# Side-chain recognition of an exposed sheet in an Ignavibacteria cytoplasmic protein

An exposed β-sheet poses a mixed chemical problem. Its edge offers backbone hydrogen bonds, its face presents aliphatic and aromatic side chains, and its loops carry charges that are costly to shield from water. Here a 64-residue minibinder with a short strand and three helices meets such a site on a cytoplasmic protein from Ignavibacteria. All structures and binding changes are computed rather than measured, with each outcome reflecting how a structure prediction model rates the interface.

Target sequence: MCGKTVHAQDAAKVAPDKVKVLFDNDKVRVLDFKFKPGEKTGMHSHPEYILYVLNGGTSKTTLSNGKTSEMTTKAGEVRWNEAVTHDNENIGKTEIHALVIELKTPTKK

Starting binder: MKTYLIKNDEDFEEFMDEILEKLKEKMDDEDAREVYKIVRKILEAARKKRDLVSFFKELQQSFV

Modelled complex:
Amino acid sequence: MCGKTVHAQDAAKVAPDKVKVLFDNDKVRVLDFKFKPGEKTGMHSHPEYILYVLNGGTSKTTLSNGKTSEMTTKAGEVRWNEAVTHDNENIGKTEIHALVIELKTPTKK
Amino acid sequence: MKTYLIKNDEDFEEFMDEILEKLKEKMDDEDAREVYKIVRKILEAARKKRDLVSFFKELQQSFV
Repeated sequence: MCGKTVHAQDAAKVAPDKVKVLFDNDKVRVLDFKFKPGEKTGMHSHPEYILYVLNGGTSKTTLSNGKTSEMTTKAGEVRWNEAVTHDNENIGKTEIHALVIELKTPTKK
Repeated sequence: MKTYLIKNDEDFEEFMDEILEKLKEKMDDEDAREVYKIVRKILEAARKKRDLVSFFKELQQSFV
């Protein structure tokens, strides 16, 4: 039995019950992330993106290399994030709700 | 980059100024300003607690 390589996948395909595409053009894509205590998104990738928190919580993020971190957020927080491949788990007591504004690479002319 | 908490208009403008500078580091000024305008509209709508479903439908239609 050969091992399978884990391929980075689109968040909206990996977790369609937790991720909705709200907007998509040649410059940005906006995702609505919503997940309850105990839920995981599954491993997915983003280009560089801006996070805006609508309802906060505590998440555990696992990178593709297995490293983990925890972050507690609250509504009104915003952050620019580098491109990433990660899995997010809601380890808190509240539903996490955030907008993810993905920044697309400009097309060469 | 650090997390910002947007409590008022001044915090919002401070974050948006930093966003523009970061965009200019990654793309030419014309593209940076186009992305900045889109991001600004989105964050204004979200921050003002507009109905996001209707907002994004309108935004999507404005780019047809």

Each candidate is made from, and compared with, the best design so far, called the reference. Its swaps arrive together, so explanations involving any single one are inferences. Target residues are identified as such; all others belong to the binder.

## Glycine in place of Asp31, glutamate in place of Ile42, methionine in place of Phe56

This candidate is predicted to bind more weakly than the starting design. In the second helix, Gly31 loses the salt bridge to target Lys27, and Glu42 trades target Ile101 for Val30, bringing a charge against nonpolar surface. In the third, Met56 gives up the ring's contacts with target Leu22, Phe23 and Val30. Poorer hydrophobic packing is a plausible cause.

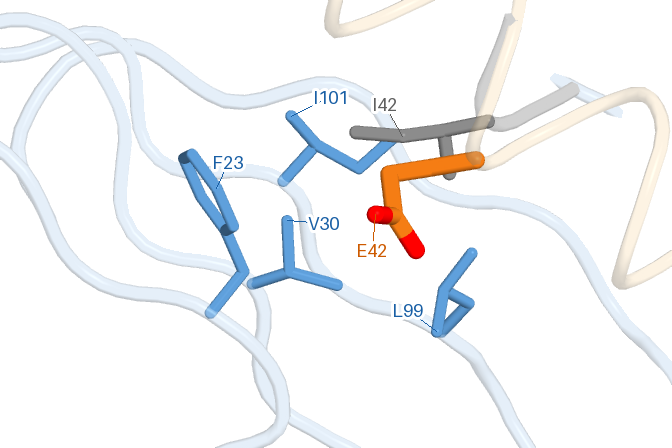
Glutamate in place of Ile42 near target Val30 and Ile101, with the old side chain gray, the new one orange and target residues blue. Here and below, any dashes link polar atoms that lie close in one sampled model; the text goes by what most predictions agree on, which may be fewer bonds.

## Threonine in place of Ile38, serine in place of Ala46, serine in place of Gln60

Together these swaps are predicted to be deleterious. Ile38 rests against target Lys27 and Val28, whereas the smaller threonine only grazes the surface. Ser46 still meets target Tyr52, but Ser60 loses the hydrogen bond to the backbone of target Asp24. The thinner packing at position 38 may matter.

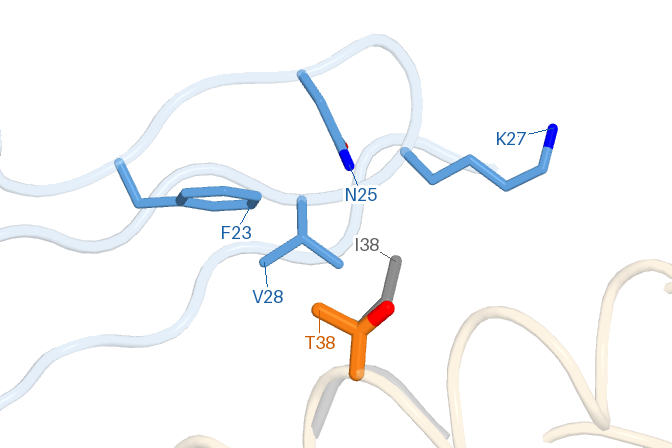
Threonine in place of Ile38, with target Phe23, Lys27 and Val28.

## Glutamate in place of Ala46, methionine in place of Leu59, isoleucine in place of Phe63

Predicted affinity decreases. Glu46 hydrogen-bonds to target Tyr52 and reaches target Leu54, but partly burying a carboxylate may cost more than the bond returns. Near the C-terminus, Met59 keeps its contact with target Phe23, while Ile63 lets go of that ring.

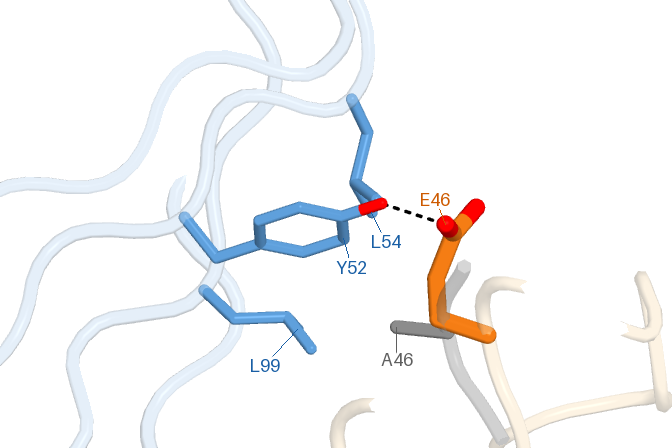
Glutamate in place of Ala46, with target Tyr52, Leu54 and Leu99.

## Isoleucine in place of Phe15, tyrosine in place of Leu59, tyrosine in place of Phe63

The combination is predicted to be harmful. Phe15, in the first helix, spans target Ile50 and Val78; isoleucine reaches only the latter. Tyr59 stays against target Phe23, but Tyr63 does not. Ile19 also loses target Trp80, suggesting a loosened first helix.

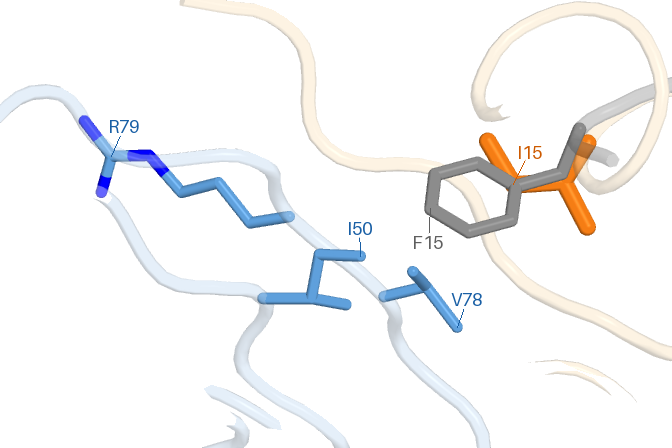
Isoleucine in place of Phe15, with target Ile50, Val78 and Arg79.

## Tyrosine in place of Thr3, Lys22 and Leu59

Predicted binding is much weaker. Each tyrosine keeps its predecessor's partners: target Glu77 and Arg79 at position 3, Trp80 at 22 and Phe23 at 59. Tyr22 even adds a hydrogen bond to target Glu48. However, Met1 and Leu23 lose target Trp80, and Phe15 loses target Ile50, so the bulky rings may disturb neighbouring packing.

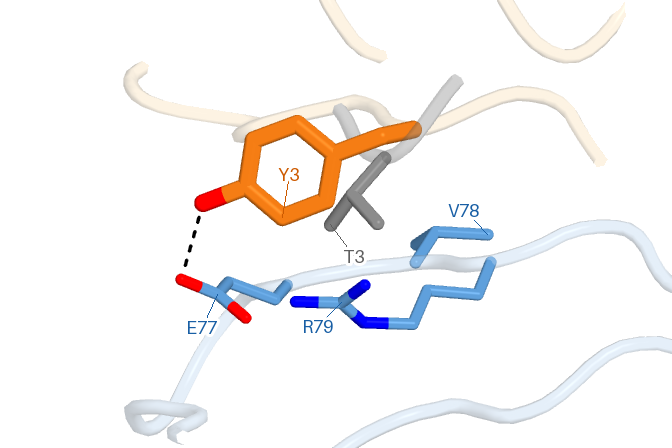
Tyrosine in place of Thr3, with target Glu77, Val78 and Arg79.

## Isoleucine in place of Leu43, valine in place of Ala46, glutamate in place of Gln60

These swaps are predicted to boost binding, and the candidate becomes the reference. Valine retains alanine's contact with target Tyr52 and adds target Leu99, which binder Leu52 releases. A compact nonpolar branch plausibly suits this patch. Ile43 keeps target Tyr52 but loses Ile101, and Glu60 stays on target Phe23 without the hydrogen bond to Asp24, so that bond appears dispensable.

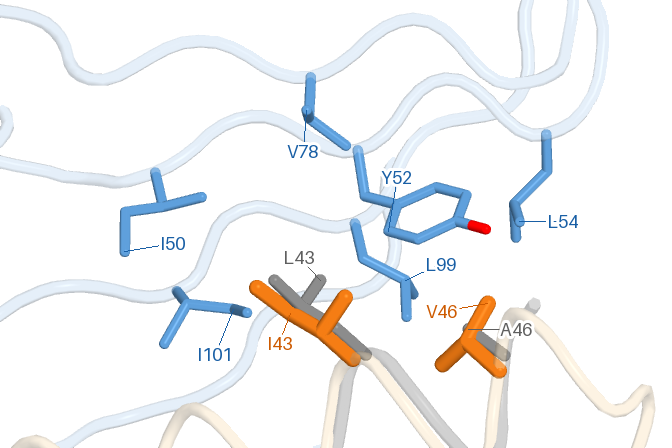
Isoleucine in place of Leu43 and valine in place of Ala46, with target Tyr52, Leu99 and Ile101.

## Methionine in place of Ile6 and Ile42, glutamine in place of Val46

Predicted affinity decreases sharply. Ile6, in the binder's strand, pairs with the backbone of target Gly76 and packs against target Val78; methionine does neither. Met42 extends from target Ile101 to Tyr52 and Leu99, while polar Gln46 exchanges target Leu99 for Leu54. Fraying of the strand pairing may outweigh the added contacts.

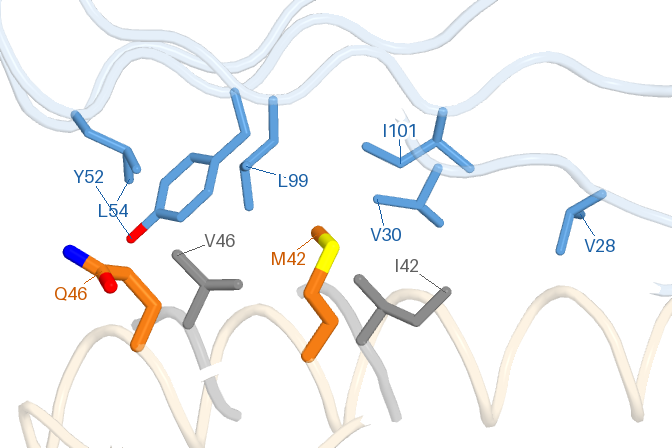
Methionine in place of Ile42 and glutamine in place of Val46, with target Tyr52, Leu54, Leu99 and Ile101.

## Alanine in place of Met27, glutamate in place of Asp31, leucine in place of Phe56

This set is predicted to diminish binding. Ala27, in a loop, still touches target Pro106; Glu31 leaves that proline but preserves the salt bridge to target Lys27. Leu56 holds target Leu22 and Phe23 yet misses Val30, suggesting that phenylalanine covers this patch better.

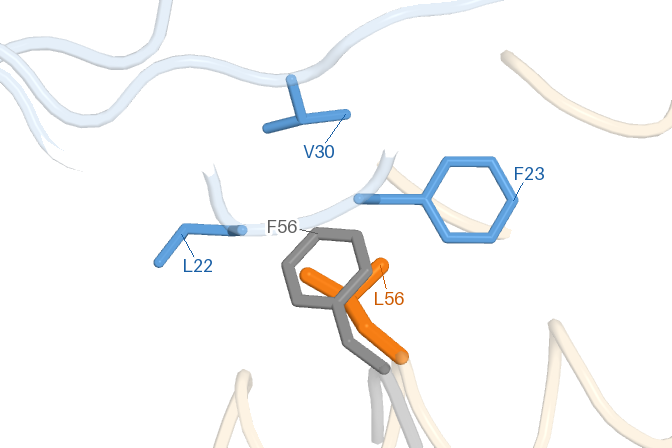
Leucine in place of Phe56, with target Leu22, Phe23 and Val30.

## Glutamine in place of Phe15, isoleucine in place of Leu23, tyrosine in place of Val46

The candidate is predicted to be strongly deleterious. Gln15 hydrogen-bonds to the backbone of target Val78, while Tyr4 loses its strand pairing with that residue, possibly through competition. Ile23 only brushes target Trp80, and Tyr46 leaves target Tyr52 for Leu54 while keeping Leu99. The whole binder shifts, obscuring individual effects.

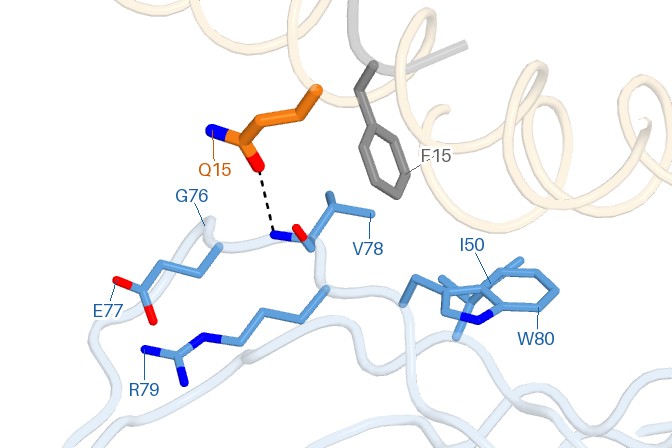
Glutamine in place of Phe15, with target Ile50, Val78 and Arg79.

## Leucine in place of Ile19, serine in place of Asp31, leucine in place of Val39

The predicted effect is neutral, and the reference stands. Leu19 preserves packing on target Ile50 and Trp80, and Leu39 adds target Leu103 to its contact with Ile50. Ser31 abandons the salt bridge to target Lys27, which is thus either dispensable or offset, perhaps by a new one between Lys22 and target Glu82.

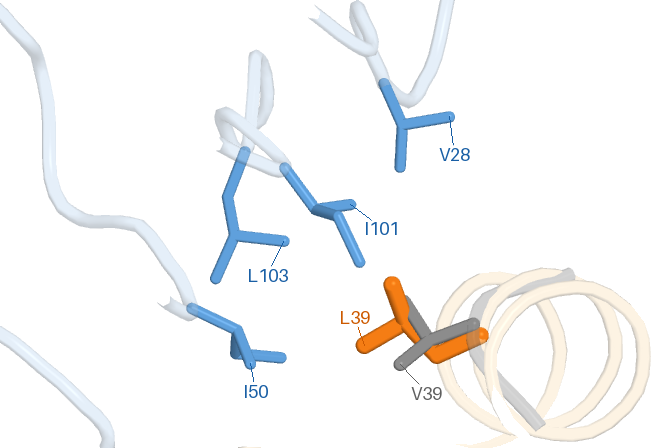
Leucine in place of Val39, with target Ile50 and Leu103.

## Isoleucine in place of Val35, glutamate in place of Ser62, glycine in place of Val64

These changes are predicted to be beneficial and are carried into the new reference. Ile35 lies against target Lys27 as valine does, while positions 62 and 64 make no lasting contact before or after. The backbone of Phe63 gains a hydrogen bond to target Asn25, perhaps through a more flexible terminus, but the contacts explain little of the gain.

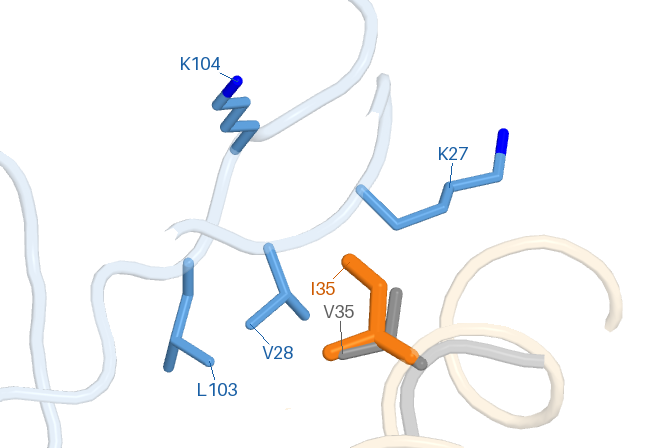
Isoleucine in place of Val35, with target Lys27 and Val28.

## Aspartate in place of Phe15, histidine in place of Lys22, valine in place of Ile43

Weaker binding is predicted. His22 and Val43 retain target Trp80 and Tyr52, respectively, but Asp15 loses the ring's contacts with target Ile50, Val78 and Arg79. The binder shifts and its N-terminus finds new partners. A short, charged side chain probably cannot seat the first helix on this largely nonpolar surface.

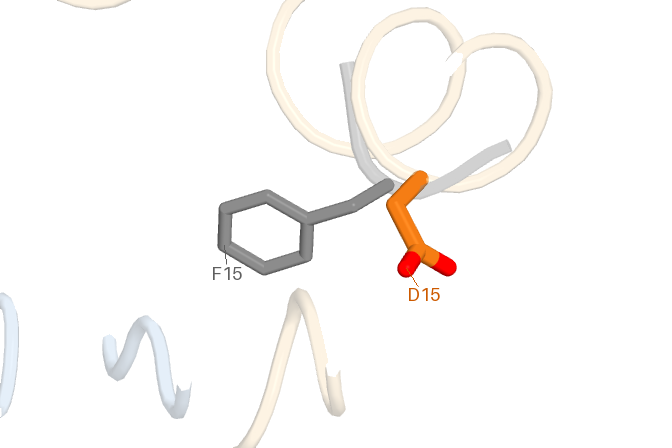
Aspartate in place of Phe15, with the old binder laid onto the new pose and no target residue close enough to draw.

## Glutamate in place of Met1, arginine in place of Lys22, valine in place of Leu59

Predicted affinity is essentially unchanged, so the reference remains. Glu1 gives up target Arg79 and Trp80 and approaches the like charge of target Glu82, with little apparent net cost. Arg22 keeps a long cationic chain against target Trp80, and Val59 keeps an aliphatic group against target Phe23; both conserve the earlier chemistry.

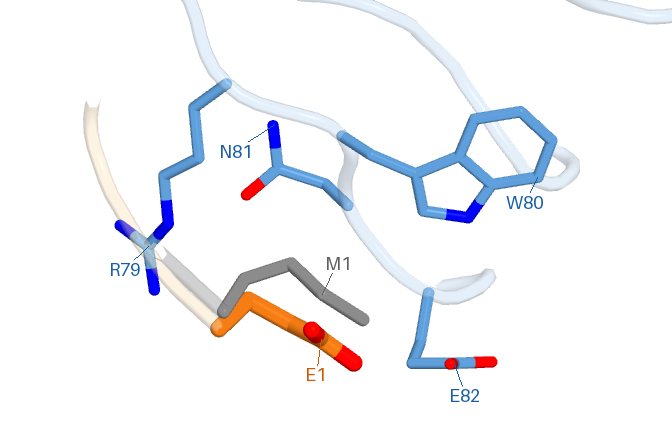
Glutamate in place of Met1, with target Arg79, Trp80 and Glu82.

## Tyrosine in place of Glu34, tryptophan in place of Arg47, leucine in place of Glu60

The swaps are predicted to be harmless, but are not retained. Tyr34 still packs on target Lys27 and exchanges the salt bridge for a hydrogen bond to target Asn25. The backbone of Trp47 bonds to target Tyr52, and Leu60 sits closer to target Phe23. These peripheral gains may simply balance the losses.

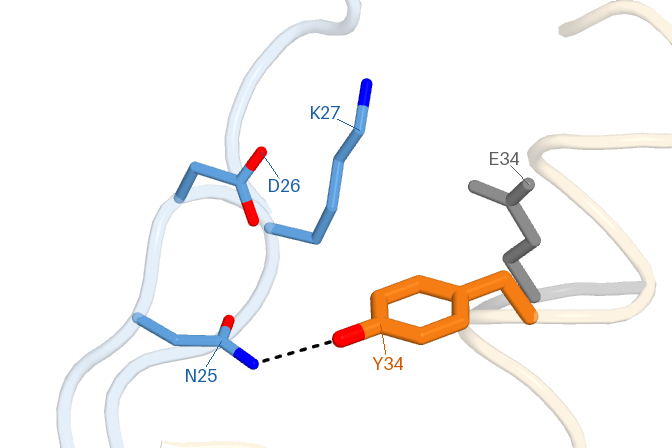
Tyrosine in place of Glu34, with target Asn25, Asp26 and Lys27.

## Arginine in place of Lys2, valine in place of Lys22, glycine in place of Leu59

This candidate is predicted to diminish binding greatly. Position 2 remains barely in contact, and Val22 still meets target Trp80, though without a charge. Gly59 nearly loses target Phe23, and the hydrogen bond from Phe63 to target Asn25 disappears. Glycine may both leave a cavity and destabilize the third helix.

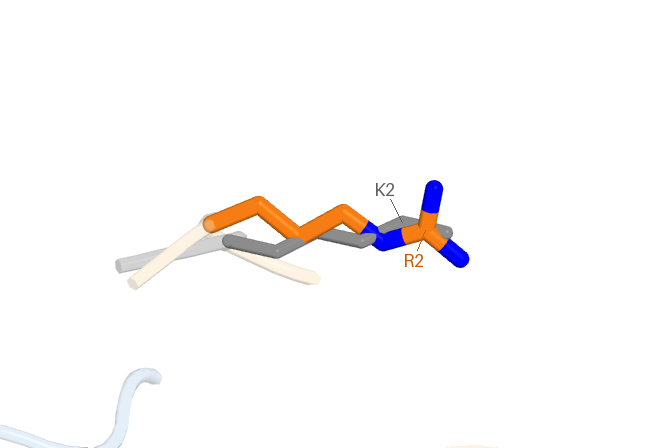
Arginine in place of Lys2, with no target residue close enough to draw.

## Phenylalanine in place of Leu5, glutamine in place of Phe15, isoleucine in place of Val39

The predicted effect is harmful. Phe5 keeps target Glu77 but trades Gly76 for Arg79, and Ile6 loses its backbone bond to target Gly76. Gln15 retains only target Val78. Ile39 packs more firmly on target Ile101, apparently without compensating for the disturbed strand edge.

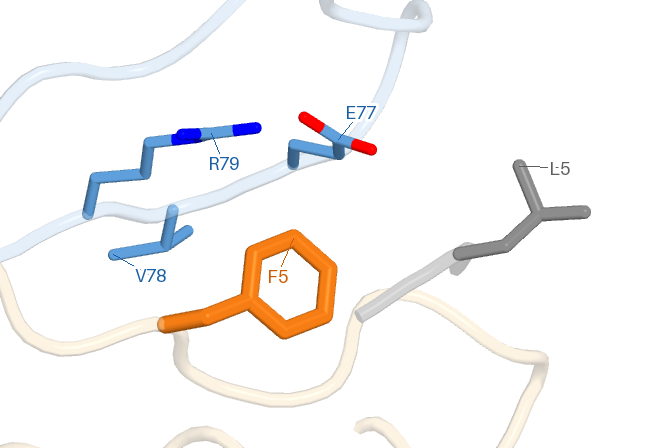
Phenylalanine in place of Leu5, with the old binder laid onto the new pose, beside target Glu77, Val78 and Arg79.

## Phenylalanine in place of Tyr4, leucine in place of Phe15, glutamate in place of Phe63

Predicted binding is about as strong as that of the reference, which is kept. Phe4 and Glu63 maintain their hydrogen bonds to target Val78 and Asn25, which use the binder's backbone. Leu15 touches only target Val78, as Ile15 does in an earlier candidate, so losing target Ile50 need not itself be costly.

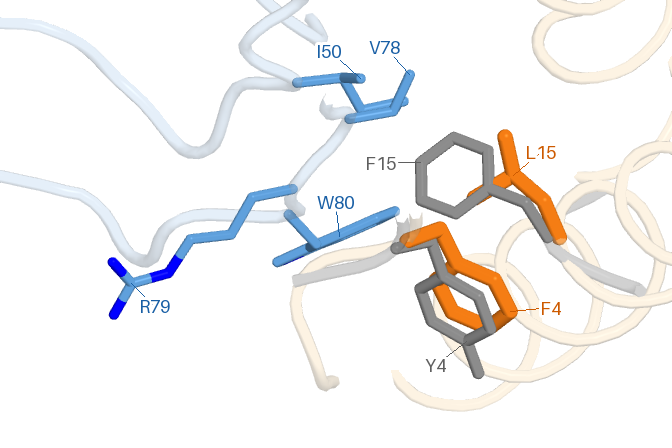
Leucine in place of Phe15 and phenylalanine in place of Tyr4, with target Ile50, Val78 and Arg79.

## Phenylalanine in place of Lys22, leucine in place of Ile43, tyrosine in place of Glu60

The combination is predicted to be deleterious. Phe22 stays on target Trp80, Leu43 regains target Ile101, and Tyr60 packs on target Phe23 and bonds to the backbone of target Asp24. Met1 loses its bond to target Arg79, but so do neutral candidates, leaving the decline unexplained by contacts. Removing the charge at position 22 may contribute.

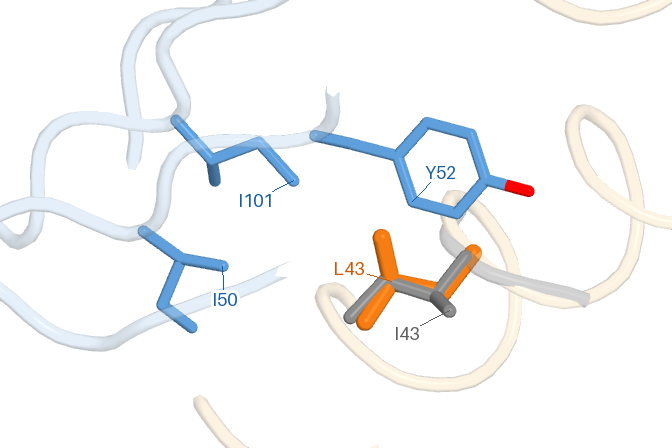
Leucine in place of Ile43, with target Ile50, Tyr52 and Ile101.

## What the target asks of a binder

The best design combines Ile43, Val46 and Glu60 with Ile35, Glu62 and Gly64. It has a confidently modelled interface and stronger predicted binding than the start.

Final binder: MKTYLIKNDEDFEEFMDEILEKLKEKMDDEDAREIYKIVRKIIEAVRKKRDLVSFFKELEQEFG

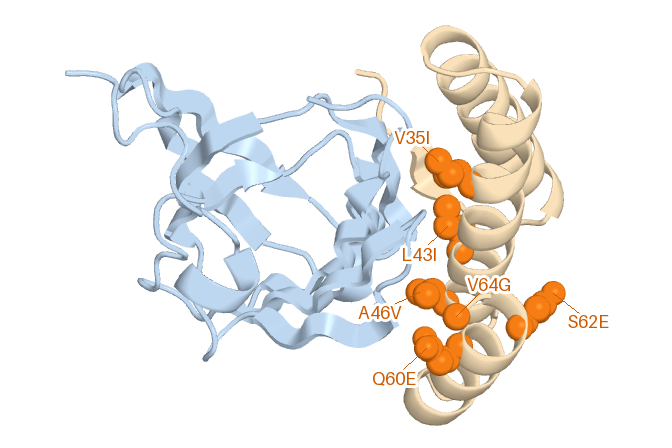
The final complex, with the target pale blue, the binder pale orange and side chains that differ from the start as orange spheres.

The predictions favor intact backbone pairing of binder positions 4 and 6 with target Val78 and Gly76, supported by hydrophobic helices. In the first helix, they favor phenylalanine or leucine at 15, an aliphatic residue at 19, leucine at 23, and lysine or arginine at 22 against target Trp80. In the second, they favor isoleucine at 35 and 38 by target Lys27, isoleucine at 42 and 43 over target Ile101 and Tyr52, and valine at 46. In the third, they favor Phe56 across target Leu22, Phe23 and Val30, with leucine or valine at 59.

Positions 1, 31, 34, 47 and 63 appear more permissive. Although no swap is tested alone, the predictions argue against polar residues at 15, 42 or 46, uncharged residues at 22, glycine or tyrosine at 59, and added contacts that come at the expense of the strand pairing.